User: What surface does this antibody Fv cover on its target, a CHCC-type zinc finger domain-containing protein from Hyphomicrobiales?

Target: MAENQTPHFQNTDGHSEIEIPVKKFKCIGAYPPHDHPHIFLDMGKNKNIVCPYCSTKFTLNETLSARETIPTNCVVEQ

Starting antibody: VH: EVQLVESGGGLVQPDGSLRLSCAVSGYSFSSYYAMNWIRQAPGKGLEWVASVFGTGNTFYNPSVKGRITISRDDSKNTFYLQMNSLRAEDTAVYYCARSPFKNGEGGLGVWGQGTLVTVSS VL: DIQLTQSPSSLSASVGDRVTITCRASQSLNFLGYNYLNWYQQKPGKAPKLLIYAADELKSGVPSRFSGSGSGTDFTLTISSLQPEDFATYYCQQGFFELQTFGQGTKVEIK

Computed backbone of the complex, before any changes:
């Protein structure tokens, strides 16, 4: 998958958990200029993963559409 | 003024072990900064080795993963690089350096003076 | 991972010359308008010193003859009028998208 096509998620608002529709993604933490190093995360066989930079827990929710998160608006629009 | 001082370098045999220290003065460790080890082989460029972040999470160059461990001791304001199974290619000056946690606030802005590790049979 | 390639690998210049060094990244370093590329100066026997961060932000205390420019994959460090203390090796670096990487360095020597 090309770098620009990998879904990116953000947690500027500091949620403890974000539900996302995919297992493979990038976390940026807060929006620039407050972002941490952008990290590729893969849940593998699990239904969740914790970002090692910002400690956000991302949980798979396969009922979400490709641009949907819970809480809303955690997708980075590129 | 923040200062970083490396120590623990020296001559070591192949397959040997060594622990480097980076003593930090002028601030306490915090979530606002990451601590990094950068190395430079004689006559060569800079290579990132490992980082530890304010969350305690650690990251490694794949070339050294499994042989090298970064850690920190907040009560001593010191962080460490434990190096095992050393090889000739690990010969380098090892620098510790501080970076901001957040990308838009700068790069590796504070450096120590380095400590030399020589791996020789 | 992201590879950084500097050009030239070395150069000879005289005091007063305008010097430019380029750094090319294997992937774009632009994200939402921010370019995550830093520049360092290193003199023999000394630790590197940060000059420029975020592609074009001059670190406090660095002389204004140093400037950075570029976006995406192509970046330039410029020294507008080379001084005797500027003979050194210069490195570009990134650590914001993947594992941290440095360019191979550019040595600036006295002609």
């Amino acid at each position: 998958m090309a770098e620009n096509q990998t879904p990116h998620f953000q947690n500027t608002d500091g949620h403890s958990e974000i539900e996302i529709p995919v297992k493979k993604f990038k976390c940026i933490g807060a929006y620039p200029p407050h972002d941490h190093p952008h990290i590729f995360l893969d849940m593998g066989k699990n239904k969740n993963i914790v970002c090692p930079y910002c400690s956000t827990k991302f949980t798979l929710n396969e009922t979400l559409s490709a641009r949907e998160t819970i809480p809303t608006n955690c997708v980075v629009e590129q | 003024e923040v200062q970083l001082v490396e120590s623990g370098g020296g001559l070591v045999q192949p397959d040997g072990s060594l622990r480097l220290s980076c003593a930090v003065s002028g601030y306490s460790f915090s979530s606002y900064y990451a601590m990094n080890w950068i190395r430079q082989a004689p006559g060569k460029g800079l290579e990132w080795v490992a980082s530890v972040f304010g969350t305690g999470n650690t990251f490694y160059n794949p070339s050294v993963k499994g042989r090298i461990t970064i850690s920190r001791d907040d009560s001593k304001n010191t962080f460490y690089l434990q190096m095992n199974s050393l090889r000739a290619e690990d010969t380098a000056v090892y620098y510790c350096a501080r970076s901001p946690f957040k990308n838009g606030e700068g790069g590796l802005g504070v450096w120590g003076q380095g400590t030399l590790v020589t791996v020789s049979s | 991972d992201i590879q950084l390639t500097q050009s030239p690998s070395s150069l000879s210049a005289s005091v007063g010359d305008r010097v430019t060094i380029t750094c090319r990244a294997s992937q774009s370093l632009n994200f939402l308008g921010y370019n995550y590329l830093n520049w360092y100066q290193q003199k023999p026997g000394k630790a590197p010193k940060l000059l420029i961060y975020a592609a074009d932000e001059l670190k406090s205390g660095v002389p204004s003859r140093f400037s950075g420019s570029g976006s995406g994959t192509d970046f330039t460090l410029t020294i507008s009028s080379l001084q005797p203390e500027d003979f050194a090796t210069y490195y570009c670096q990134q650590g914001f998208f993947e594992l941290q990487t440095f360019g191979q360095g550019t040595k600036v020597e006295i002609k």

Advisor: It mainly covers a loop rich in proline and histidine, from Tyr31 to His38, along with Pro52 and Tyr53. All structures and outcomes here are computed, and none has been tested experimentally. Antibody residues carry HC or LC for heavy or light chain, unprefixed residues are the target's, and numbering is sequential along each chain. The parent is the best design so far.

User: HC Glu105 grazes His34, and LC Leu32 rests on Tyr31, Pro32 and Val76. Is binding diminished by HC Glu105Thr + LC Leu32Gly?

Advisor: Yes, predicted binding is greatly diminished, so the parent stays. No reliable bound arrangement emerges. Losing leucine's hydrophobic surface may matter, but this design cannot separate the changes.

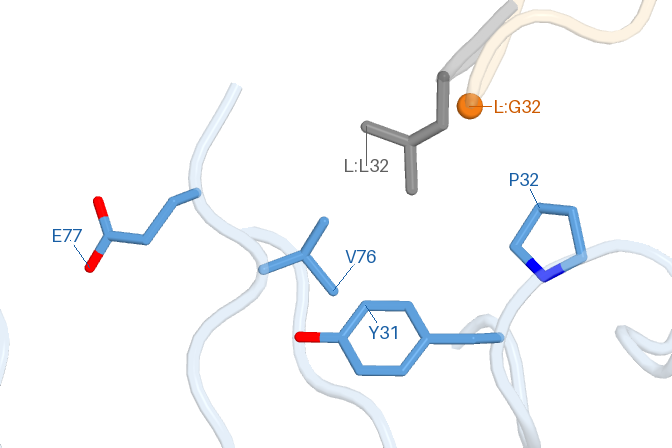
LC Leu32Gly overlaid on the parent's pose near Tyr31, Pro32 and Val76, with the old side chain gray, the new orange and target residues blue. Here and below, any dashes link polar atoms that lie close in one sampled model; the text counts only contacts that most of the models share.

User: HC Asn57, in CDR-H2, touches Pro52 and hydrogen-bonds to its backbone. True or false: HC Asn57Ser strengthens binding.

Advisor: True, predicted binding improves, and this becomes the parent. Serine keeps both interactions, while LC Leu32 loses Val76. Perhaps the shorter side chain makes the same bond more comfortably.

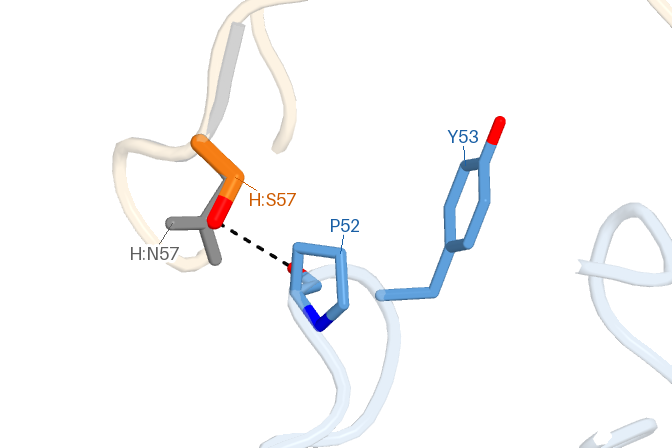
HC Asn57Ser beside Pro52 and Tyr53.

User: HC Ser57 now bonds to Pro52, and LC Gly95 in CDR-L3 brushes Pro37. How would HC Ser57Asn + LC Gly95Ser change the interaction?

Advisor: It would be expected to weaken it, so neither is kept. Both positions retain their contacts, but HC Phe53 and HC Asn103 lose Pro37, and LC Phe97 loses His38. Undoing the previous gain probably contributes.

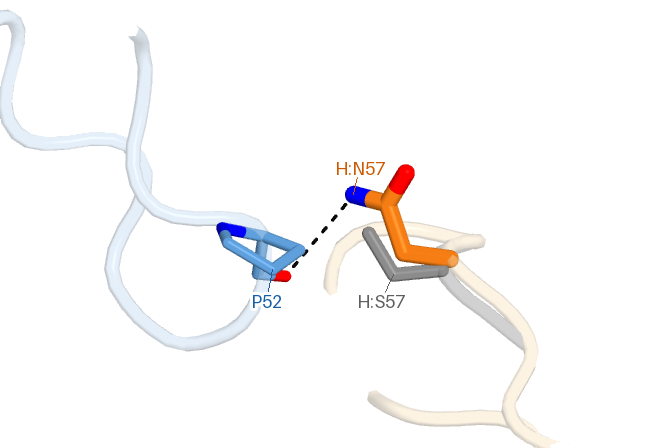
HC Ser57Asn beside Pro52.

User: LC Phe96 shares a backbone hydrogen bond with His38. How does LC Phe96Tyr alter recognition?

Advisor: Modelled recognition worsens, and the parent stands. Tyrosine keeps the bond and reaches His36 and Pro37, but HC Asn103 loses its hold on Asp35, His36 and Pro37. The two antibody loops may compete for this stretch in this parent.

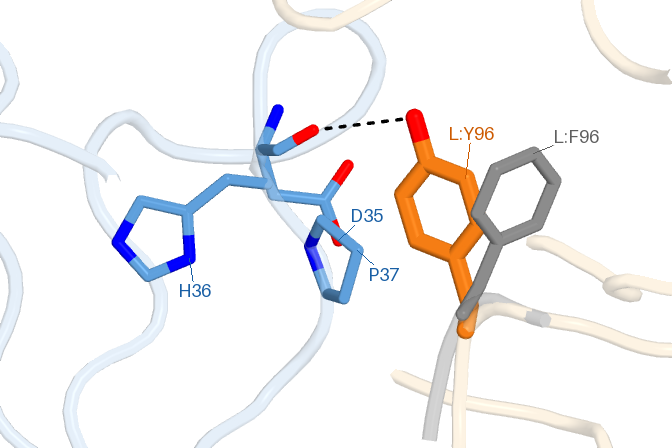
LC Phe96Tyr near Asp35, His36 and Pro37.

User: LC Gly95 still skims Pro37. After LC Gly95Asp, how well does the antibody bind?

Advisor: Less well than before, by prediction, so the change is dropped. Aspartate finds no stable target contact, HC Lys102 loses His34, and HC Asn103 loses its bonds to Asp35 and His36. This suggests an indirect effect through CDR-H3.

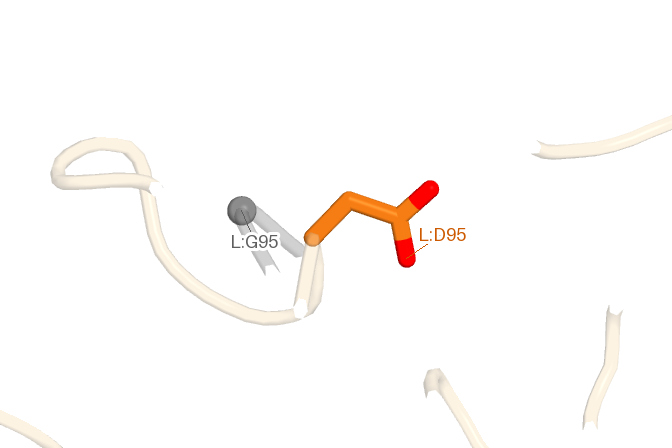
LC Gly95Asp, with no target residue close enough to draw.

User: LC Phe96 bonds to His38 and LC Phe97 leans on it, while LC Glu57 and LC Gln100 have no lasting target contact. Is LC Glu57Lys + LC Phe96Tyr + LC Phe97Asp + LC Gln100Pro a stronger binder than the parent, or a weaker one?

Advisor: A stronger one in the predictions, and all four carry forward. LC Tyr96 keeps the backbone bond and lies against His38, while LC Asp97 only grazes Pro37 and His38. Since the tyrosine alone fares worse, its companions may accommodate it or outweigh its cost.

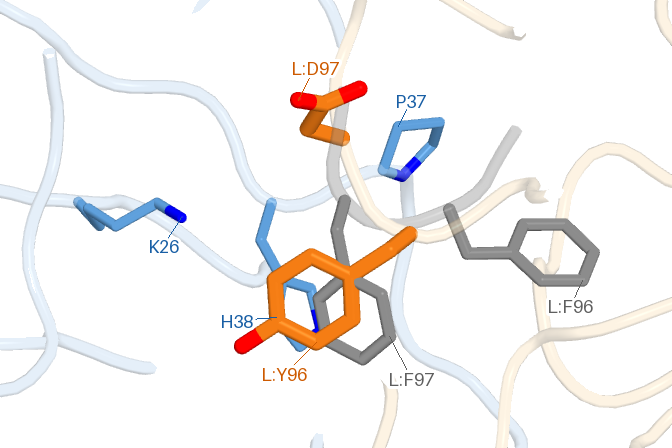
LC Phe96Tyr + LC Phe97Asp near Lys26, Pro37 and His38.

User: HC Gly54, in CDR-H2, has no consistent target contact. Is binding diminished in the HC Gly54Asn design?

Advisor: No, computed binding is about the same, and the parent is retained. Asparagine just brushes Tyr53, probably too lightly to matter.

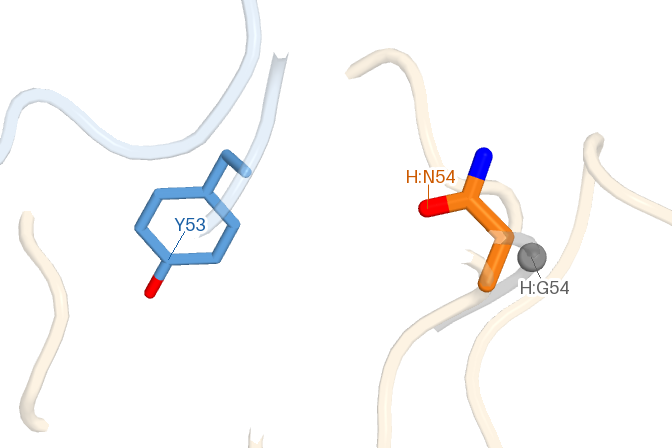
HC Gly54Asn beside Tyr53.

User: LC Phe31, in CDR-L1, nestles among His8, Ile28, Pro32, His38 and Val76, and LC Tyr96 holds His38. True or false: LC Phe31Leu + LC Tyr96Asn strengthens binding.

Advisor: False; predicted binding gets weaker, and both are discarded. Leucine reaches Ile28, His38 and Gln78, while asparagine keeps only the backbone bond. LC Tyr36 gains His38, but LC Leu32 loses Pro32. Reduced aromatic packing at either changed position could explain the decline.

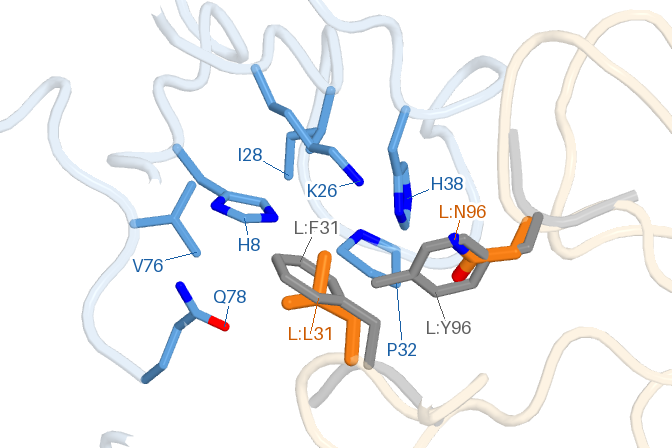
LC Phe31Leu + LC Tyr96Asn near His8, Ile28, His38 and Gln78.

User: HC Gly104, in CDR-H3, bonds backbone to backbone with Pro33. How would HC Gly104Asp change the interaction?

Advisor: It would weaken the modelled interaction, so glycine stays. Aspartate keeps the bond and presses against Pro33 and His34. HC Asn103 gains a bond to Asp35 but stops packing against His36, and HC Glu105 loses a bond to His34. This loop may prefer glycine's flexibility.

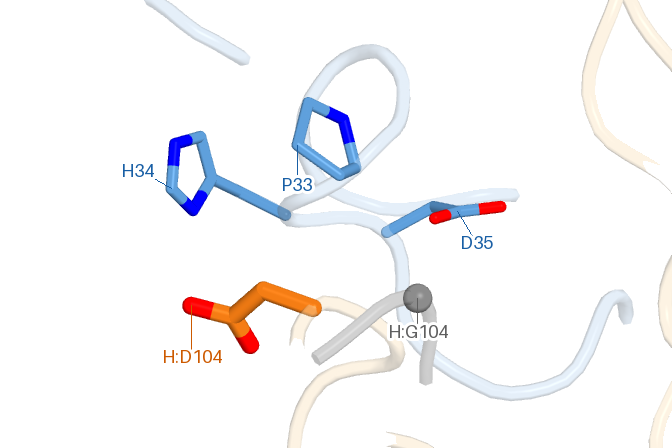
HC Gly104Asp beside Pro33, His34 and Asp35.

User: HC Ser28 in CDR-H1 and LC Asn30 in CDR-L1 make no sustained target contact. How does HC Ser28Thr + LC Asn30Ser alter recognition?

Advisor: Predicted recognition improves, giving a new parent. Neither new residue engages the target, though LC Tyr36 gains His38 and HC Asn103 loses its packing against His36. The contacts offer no clear explanation.

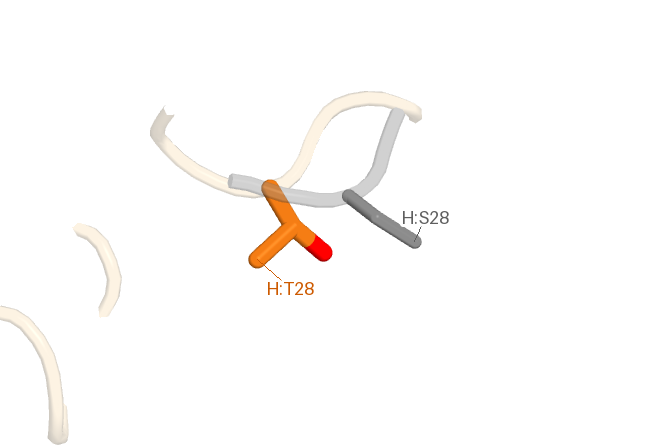
HC Ser28Thr, with no target residue within drawing range.

User: HC Phe53 touches Tyr53, HC Phe59 covers Pro52 and Tyr53, and LC Leu32 meets Tyr31 and Pro32. LC Tyr36 bonds to Asp35 and touches His38. After HC Phe53Leu + HC Phe59Ser + LC Leu32Val + LC Tyr36Ile, how well does the antibody bind?

Advisor: Far less well, according to the predictions, so none is kept. HC Leu53 touches Pro52 and Tyr53, but HC Ser59 and LC Ile36 disengage, and LC Val32 retains only Pro32. HC Ser57 also loses its Pro52 bond, and LC Glu98 its Tyr53 contact. The smaller side chains probably leave both patches poorly covered.

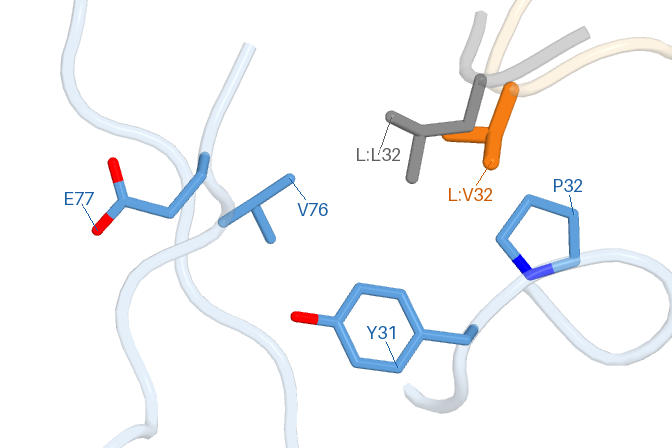
LC Leu32Val near Tyr31, Pro32 and Val76.

User: HC Phe53 and HC Phe59 meet the Tyr53 patch, LC Tyr34 covers Pro32 and Pro33, and LC Asp97 skims Pro37 and His38. Which describes HC Phe53Tyr + HC Phe59Leu + LC Tyr34Arg + LC Asp97Gly: stronger than the parent, or weaker?

Advisor: Much weaker, as computed, and the parent holds. HC Tyr53 and LC Gly97 preserve the old contacts, but HC Leu59 hardly reaches Tyr53 and LC Arg34 keeps only Pro33. HC Lys102 loses His34, and LC Glu98 loses Tyr53. Aromatic faces suit proline rings, so removing them plausibly contributes.

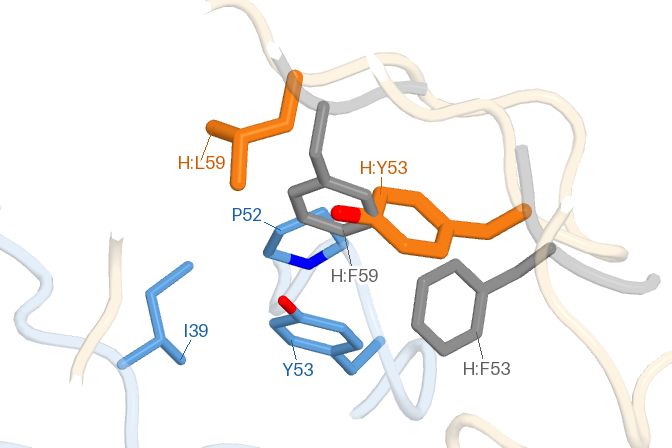
HC Phe59Leu + HC Phe53Tyr near Ile39, Pro52 and Tyr53.

User: LC Tyr96 lies against His38 and bonds to its backbone. Is binding diminished with LC Tyr96Trp?

Advisor: Yes, predicted binding falls sharply, so tyrosine remains. Tryptophan keeps both interactions, but LC Tyr36 loses His38. The larger ring may crowd its neighbours, though the contacts hardly explain so large a drop.

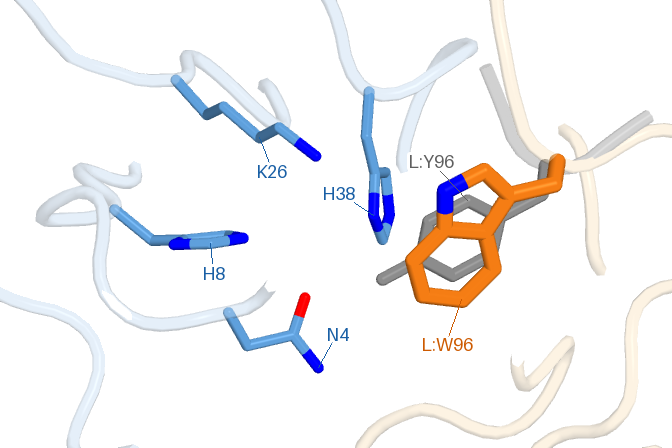
LC Tyr96Trp near Asn4, His8, Lys26 and His38.

User: In the current parent, LC Gly95 has no stable target contact. True or false: LC Gly95Asp strengthens binding.

Advisor: True, modelled binding improves, and the change is adopted. Aspartate again stays off the target, and HC Asn103 again loses its Asp35 and His36 bonds. This time, however, HC Lys102 gains a backbone hydrogen bond to His34 and contact with His36. The intervening changes may let CDR-H3 settle differently, reversing the earlier outcome.

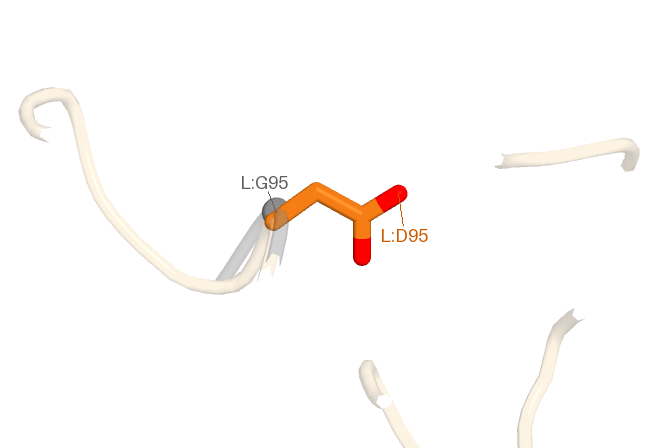
LC Gly95Asp, with no target residue near enough to show.

User: LC Phe31 now sits among His8, Ile28, His38, Val76 and Gln78. How would LC Phe31Tyr change the interaction?

Advisor: It is predicted to weaken it greatly, so phenylalanine stays. Tyrosine touches the same residues, leaving the contacts uninformative. Burying its hydroxyl without a hydrogen-bond partner is one possible cost.

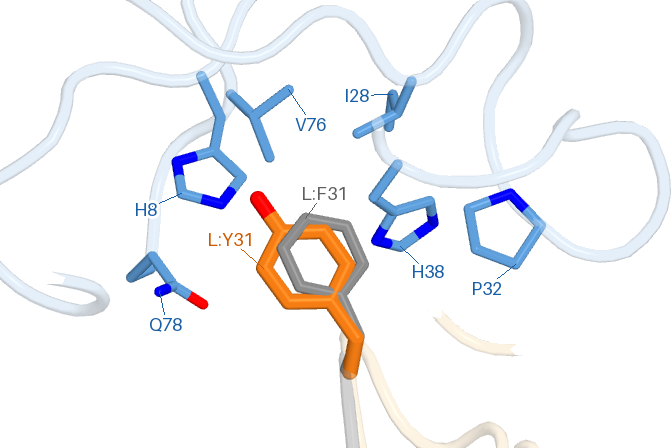
LC Phe31Tyr among His8, Ile28, His38, Val76 and Gln78.

User: LC Leu32 rests against Tyr31 and Pro32. How does LC Leu32Gly alone alter recognition?

Advisor: Computed recognition worsens severely, and leucine is retained. Glycine scarcely reaches Pro32, while HC Lys102 loses His36, LC Phe31 loses Gln78 and LC Tyr36 loses His38. Leucine's nonpolar bulk probably both covers the target's rings and steadies the wider interface.

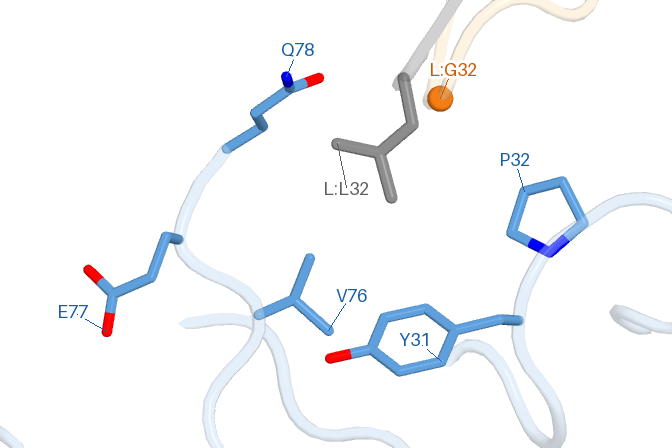
LC Leu32Gly near Tyr31, Pro32 and Gln78.

User: LC Phe31 occupies its site by Ile28 and His38, and LC Glu98 touches Ile39 and Tyr53. After LC Phe31Tyr + LC Glu98Tyr, how well does the antibody bind?

Advisor: It is expected to bind far less well, so the parent stays. No dependable pose is available for reading contacts. LC Phe31Tyr is damaging alone and may suffice, leaving the effect of LC Glu98Tyr unknown.

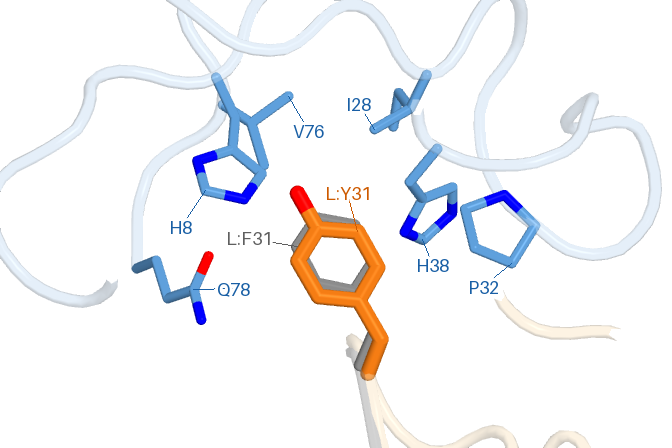
LC Phe31Tyr near His8, Ile28, Pro32 and His38.

User: Which design is best overall?

Advisor: It is HC Ser28Thr + HC Asn57Ser + LC Asn30Ser + LC Glu57Lys + LC Gly95Asp + LC Phe96Tyr + LC Phe97Asp + LC Gln100Pro. It is predicted to bind far better than the start, with a confidently modelled interface.

Final antibody: VH: EVQLVESGGGLVQPDGSLRLSCAVSGYTFSSYYAMNWIRQAPGKGLEWVASVFGTGSTFYNPSVKGRITISRDDSKNTFYLQMNSLRAEDTAVYYCARSPFKNGEGGLGVWGQGTLVTVSS VL: DIQLTQSPSSLSASVGDRVTITCRASQSLSFLGYNYLNWYQQKPGKAPKLLIYAADKLKSGVPSRFSGSGSGTDFTLTISSLQPEDFATYYCQQDYDELPTFGQGTKVEIK

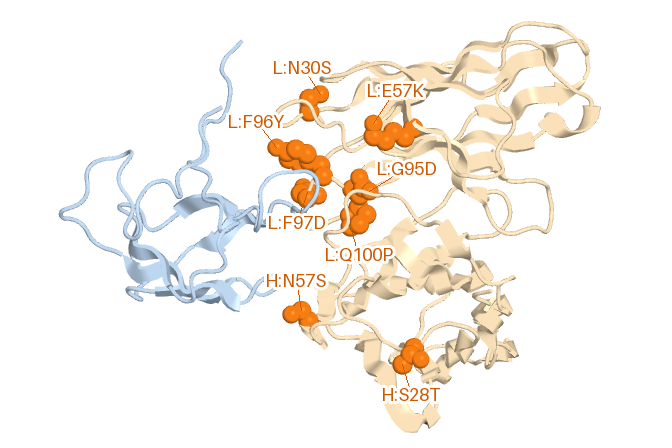
The final complex, with the target pale blue, the antibody pale orange and side chains that differ from the start as orange spheres.

User: What does this target want from a binder?

Advisor: The predictions favor aromatic and nonpolar side chains against its rings: LC Phe31 by Ile28 and His38, LC Leu32 and LC Tyr34 along Tyr31 to Pro33, and HC Phe53, HC Phe59 and HC Phe101 around Tyr53. Of these, only LC Phe31 and LC Leu32 are tested individually.

They also favor a small polar HC Ser57 at Pro52, LC Tyr36 bonding to Asp35, and backbone bonds from HC Gly104 to Pro33, HC Lys102 to His34 and LC Tyr96 to His38. LC Asp95 and LC Tyr96 belong with the accompanying changes, since each fares worse alone in an earlier parent.

The predictions argue against adding a hydroxyl to LC Phe31, stripping LC Leu32 to glycine, enlarging LC Tyr96 to tryptophan, replacing HC Gly104 with aspartate, or removing several interface rings at once.